# Design review: a minibinder for cbb3-type cytochrome c oxidase subunit III

The target was subunit III of the cbb3-type cytochrome c oxidase from Betaproteobacteria, possibly a single domain of it.

Target sequence: MFIPKYKVLLKTIRYLVIFGICSSIHLVYALDNTSIEFGMDLFLNKANCQSCHGWSGDGRKTDNQMPDGANLRESALDRDMVVTAIKCGRPGNNMPAFDRLAYSDGRCYGLLKSQMSATPMPDPPATLQNREIEAIVDFLFAKVIKQGKMNQEKCVQFWGGNPPLCGLITQ

Starting binder: MEKKKVKKYIKFFKDYFKFYPNFGSKLSKKMQKKLKKYKKKFKKIKKKNGGNLKKLKKKFQKLMLKFLADAQADGKSKKKKQ

Every structure here, and every gain, loss or tie in binding, was a computational estimate rather than a measurement.

## The loop after helix 1 and the face of helix 3

The first mutant carried G24Q, in the binder loop following helix 1, where Gly24 only grazed the target's Ala70. It was predicted to preserve affinity, and the starting design remained the incumbent. Gln24 hydrogen-bonded to the target's Asn93, but binder Tyr20 lost its bond to the target's Gly92 backbone, so gains and losses may have cancelled.

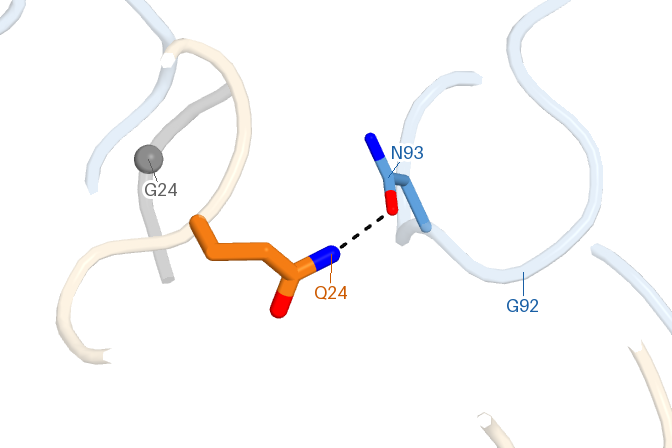
G24Q beside target Gly92 and Asn93, with the old binder overlaid on the new pose; old side chains are gray, new ones orange and target residues blue. In every panel, a dashed line is a polar contact in that particular model; the text goes by what most predictions agree on, which may be fewer bonds.

L68A shortened a helix 3 leucine that rested on the target's Pro91 and Thr119. With this change, predicted binding rose sharply, and the mutant became the incumbent. Ala68 kept both partners. On helix 1, Tyr16 gained a backbone hydrogen bond to target Arg90, Tyr20 bonded to the backbone of target Asn93, and Phe19 traded target Ala76 for Met81. Binder Gln72 lost its bond to target Ala118. Leucine had probably been too bulky here, and alanine let the helices settle against the target's Arg90–Asn93 loop.

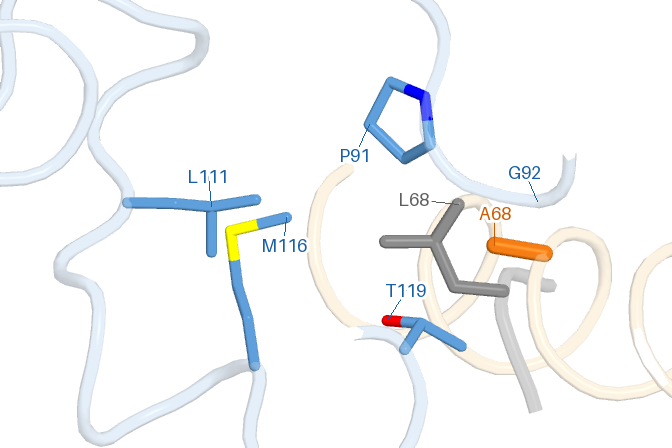
L68A with target Pro91, Gly92, Leu111, Met116 and Thr119.

K8M and M64F came together. Lys8, on helix 1, had no lasting target contact, while Met64, on helix 3, lay against the target's Pro91 and Tyr109. In the model, this form performed far worse than the incumbent. Met8 reached target Asp80 and Phe64 kept the methionine's partners, but binder Tyr16 lost its packing on Pro91 and Tyr109 and its bond to Arg90. A rigid ring at 64 may have crowded Tyr16, although the pairing left the blame uncertain.

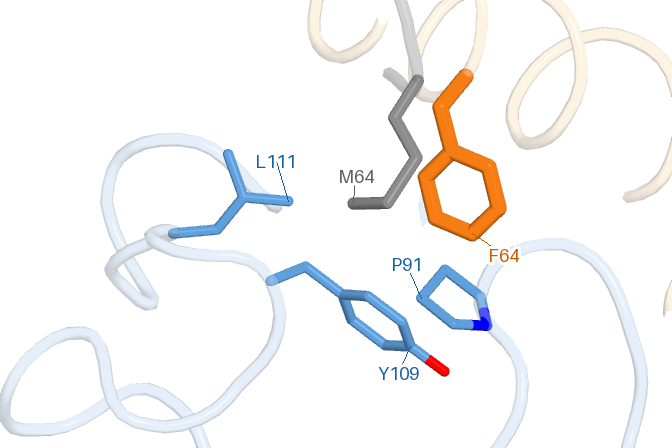
M64F with target Pro91, Tyr109 and Leu111.

G75Y placed a ring further along helix 3, where Gly75 had no steady partner. The computed result was unchanged binding, and the change was dropped. Tyr75 merely brushed the target's Pro67 and Asn94, probably burying too little surface to matter.

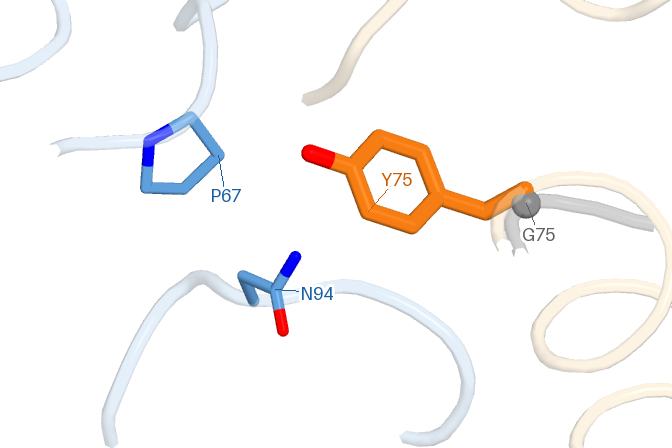
G75Y with target Pro67 and Asn94.

G24Q was then combined with K81A. Gly24 now lightly touched the target's Ala70 and Asn93, and Lys81, at the end of helix 3, had no regular contact. The incumbent was predicted to remain the better binder. Neither new residue engaged the target, and binder Tyr16 came off target Tyr109. The contacts did not explain which change was responsible, and the earlier tie for G24Q had come with Leu68 still present.

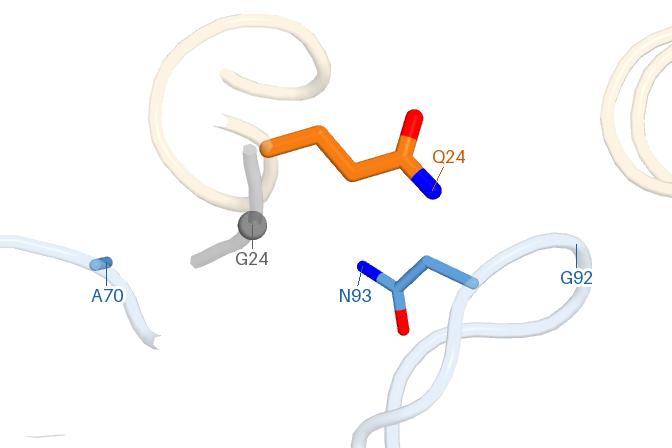
G24Q with target Ala70, Gly92 and Asn93.

The next mutant paired D15E with M64F. Asp15, on helix 1, leaned on the target's Met81 near the like-charged Asp78, and Met64 lay on target Pro91 and Tyr109. The pair was predicted to lower affinity greatly. Glu15 kept both the packing and the charge conflict, while Phe64 added target Leu111. Binder Tyr16 again lost Pro91 and its bond to Arg90. Two large losses sharing M64F and a disturbed Tyr16 pointed to the phenylalanine, though it was never tried alone.

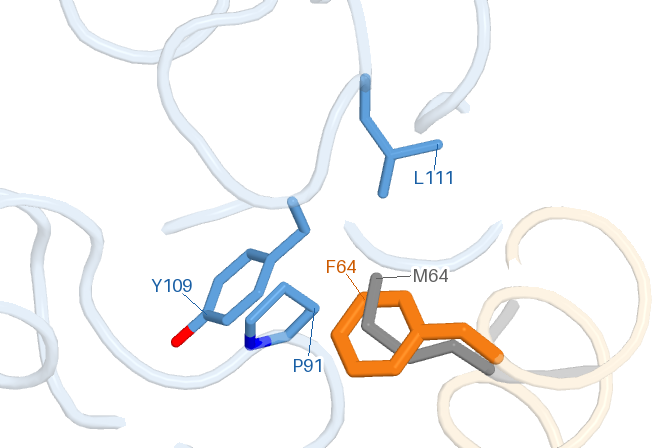
M64F, from the mutant also carrying D15E, with target Pro91, Tyr109 and Leu111.

A69K lengthened a helix 3 residue that only skimmed the target's Thr119. Predicted binding stayed flat, so Ala69 was retained. Lys69 was just as distant from Thr119, suggesting that this position pointed mostly toward solvent.

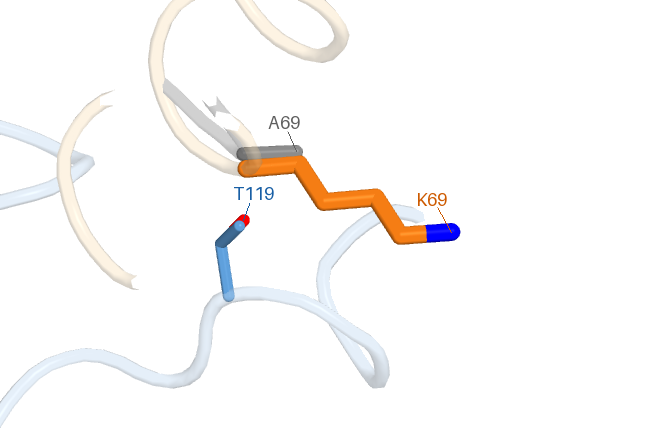
A69K with target Thr119.

## Helix 1, the adjoining loop and their helix 3 neighbours

K11R altered a helix 1 lysine at the fringe of the target's Asp78 and Asp80. This form was computed to perform on a par with the incumbent and was not kept. Arg11 formed salt bridges with both aspartates, while binder Asn22 and Phe23 lost packing on target Leu77 and Met81, respectively. Exposed salt bridges often yield little because water already satisfies the charges, and the lost packing may have offset any gain.

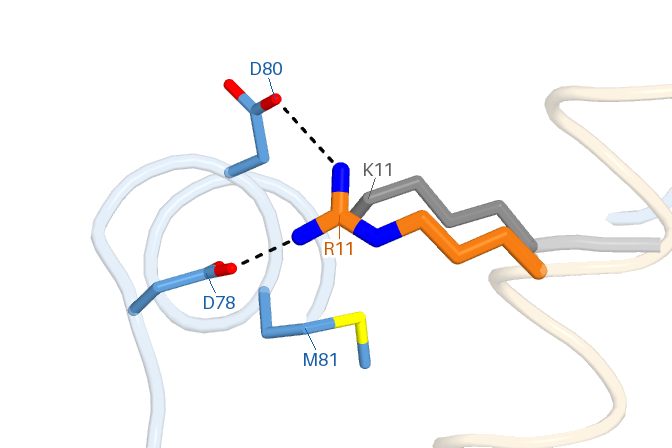
K11R with target Asp78, Asp80 and Met81.

F13W and F23Y enlarged two aromatic residues. Phe13, on helix 1, packed against the target's Tyr109, and Phe23, in the loop, sat among target Leu72, Leu77, Met81, Val82, Ala85 and Arg90. The prediction was looser binding. Trp13 stayed on Tyr109, but Tyr23 lost Leu72, Met81 and Val82, and binder Tyr16 lost Pro91. A hydroxyl plausibly suited this largely nonpolar pocket poorly, though the tryptophan could also have contributed.

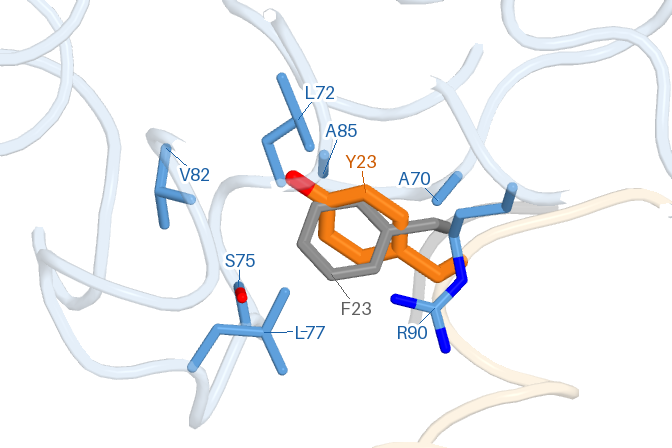
F23Y with target Ala70, Leu72, Ser75, Leu77, Val82, Ala85 and Arg90.

F19K and N22E put charges near the end of helix 1. Phe19 had covered the target's Leu77 and Met81, and Asn22 had touched Leu77. The mutant was predicted only to match the incumbent, which stayed. Lys19 packed on target Ala76 and Leu77 and bonded to the Ala76 backbone. Glu22 bonded to target Ser75 and the backbone of Ala76 and Leu77, and both new residues reached Arg90 through their own backbones. This polar network apparently just compensated for the missing ring and for lost contacts, including binder Phe12 on target Tyr109.

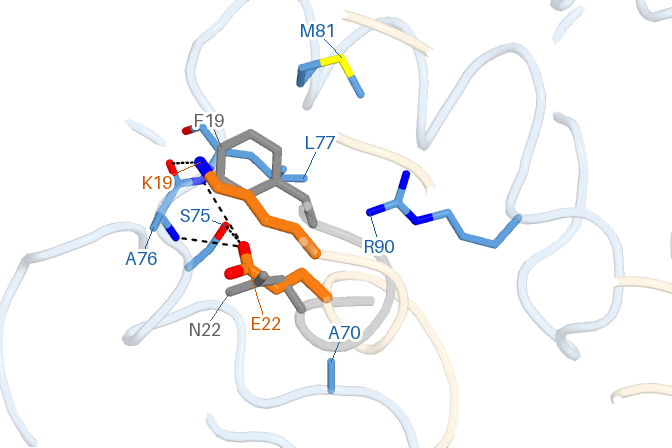
F19K and N22E with target Ala70, Ser75, Ala76, Leu77, Met81 and Arg90.

Y16L and Q61L replaced two hydrogen-bonding side chains with leucine. Tyr16, on helix 1, packed on the target's Arg90, Pro91 and Tyr109 and bonded to Arg90 and the Pro91 backbone. Gln61, on helix 3, bonded to the backbone of target Tyr109 and Gly110 and touched Leu111. This variant was predicted to lower affinity severely. No reliable pose emerged, so new contacts could not be read. Leucine cannot make side-chain hydrogen bonds, so two anchors had probably gone at once, in unknown shares.

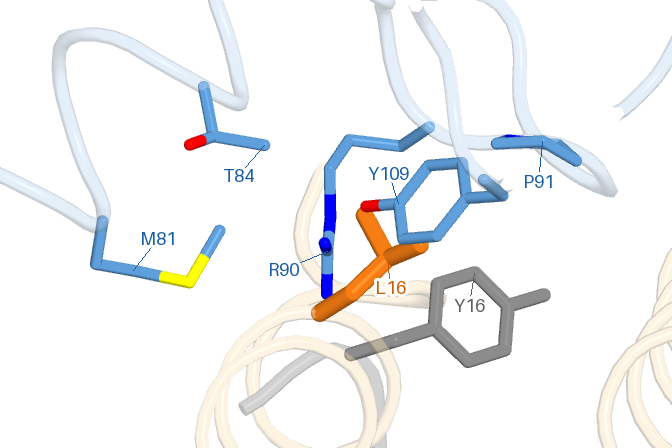
Y16L, overlaid on the earlier design's pose, with target Met81, Thr84, Arg90, Pro91 and Tyr109.

K11N and Q61N shortened the lysine near the target's Asp78 and Asp80 and the glutamine bonded to target Tyr109 and Gly110. With both applied, modelled binding went down and the pose moved. Asn11 barely reached target Ala76 and Leu77. Asn61 held Tyr109 but lost Gly110 and Leu111, and binder Tyr16 lost its bond to Arg90. The shorter amide may have lacked the necessary reach, although losing the charge at 11 could also have mattered.

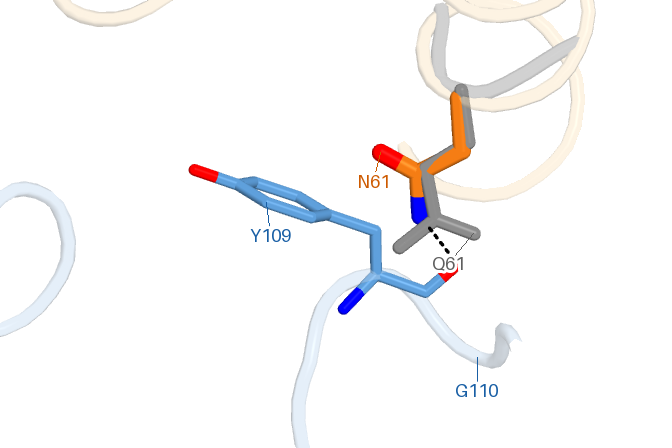
Q61N with target Tyr109 and Gly110, the old binder overlaid on the new pose.

F23V and A68P changed the loop phenylalanine, which filled the pocket around target Leu77 and bonded through its backbone to Asn93, and the helix 3 alanine on target Pro91 and Thr119. This form was predicted to perform far worse than the incumbent. The binder shifted, leaving Val23 touching only Asn93 and Pro68 on Gly92 and Thr119. Valine was probably too small for the pocket, and proline tends to distort helices, so either could have caused the loss.

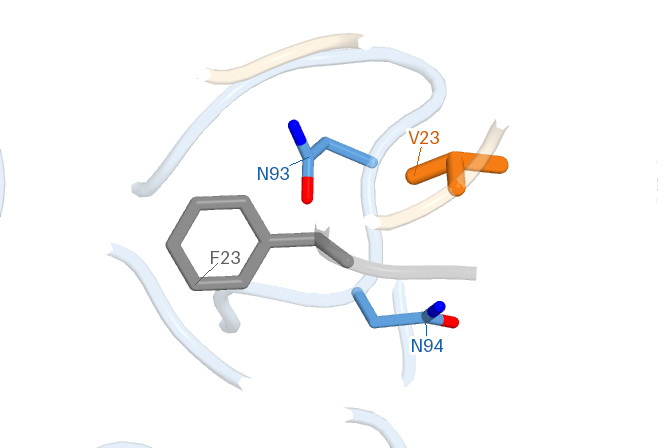
F23V with target Asn93 and Asn94, the old binder overlaid on the new pose.

K8M returned alongside F12L, both on helix 1. Lys8 had no persistent contact, and Phe12 packed on the target's Tyr109. The prediction was tighter binding, and this mutant became the incumbent. Met8 found no steady partner and Leu12 still lay on Tyr109, so the contacts did not explain the gain, and neither change could be credited alone. The result did strengthen the suspicion that M64F had driven the earlier loss with K8M.

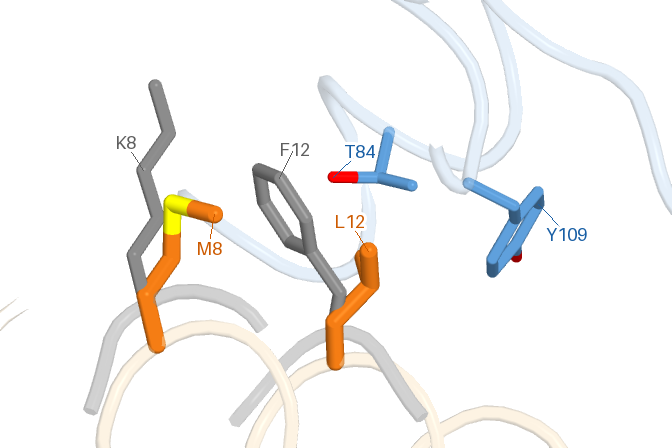
F12L and K8M with target Thr84 and Tyr109.

## The far end of helix 3

G75Y was retried on this background, where Gly75 still had no stable contact. The mutant was predicted to match the incumbent, and glycine stayed. Tyr75 again only grazed the target's Pro67 and Asn94, consistent with a peripheral position.

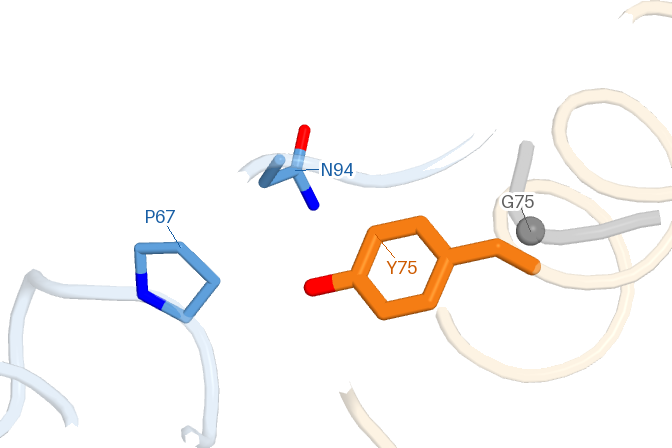
G75Y on the Met8 and Leu12 background, with target Pro67 and Asn94.

## The resulting interface

The best design carried K8M, F12L and L68A. It had a confidently modelled interface and was predicted to bind far better than the start.

Final binder: MEKKKVKMYIKLFKDYFKFYPNFGSKLSKKMQKKLKKYKKKFKKIKKKNGGNLKKLKKKFQKLMLKFAADAQADGKSKKKKQ

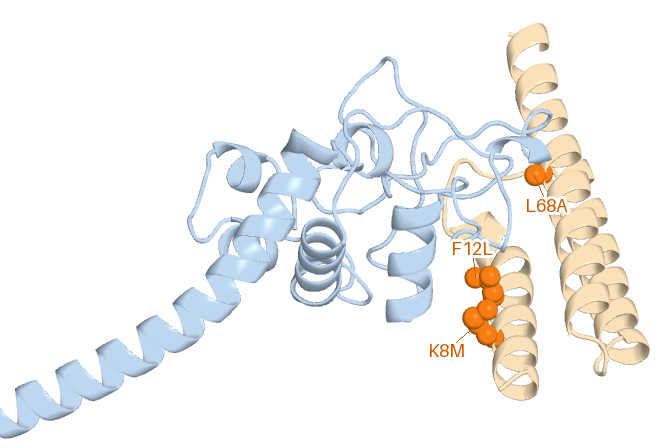
The final complex, with the target pale blue, the binder pale orange and side chains differing from the start as orange spheres.

The predictions favored a close fit around the target's Arg90–Asn93 loop and Tyr109. Alanine at binder position 68, facing Pro91, gave the only gain traced to a single change. Binder Tyr16 appeared central, since every losing mutant replaced it or disturbed its contacts. Alongside it, the favored binder residues were Tyr20 for bonds to that loop's backbone, a flexible Met64, and Gln61 with enough length to reach the backbone of target Tyr109 and Gly110. Nonpolar Leu12 and Phe13 covered Tyr109, and Phe23 suited the pocket lined by target Leu77 and Ala85.

The predictions argued against leucine at binder position 68. On the weaker evidence of paired changes, they also disfavored proline there, phenylalanine at 64, tyrosine or valine at 23, leucine at 16, and leucine or asparagine at 61. Arginine at 11, charges at 19 and 22, and larger side chains at 24, 69 and 75 brought no predicted benefit, so the models favored protecting the central packing over adding contacts at its rim.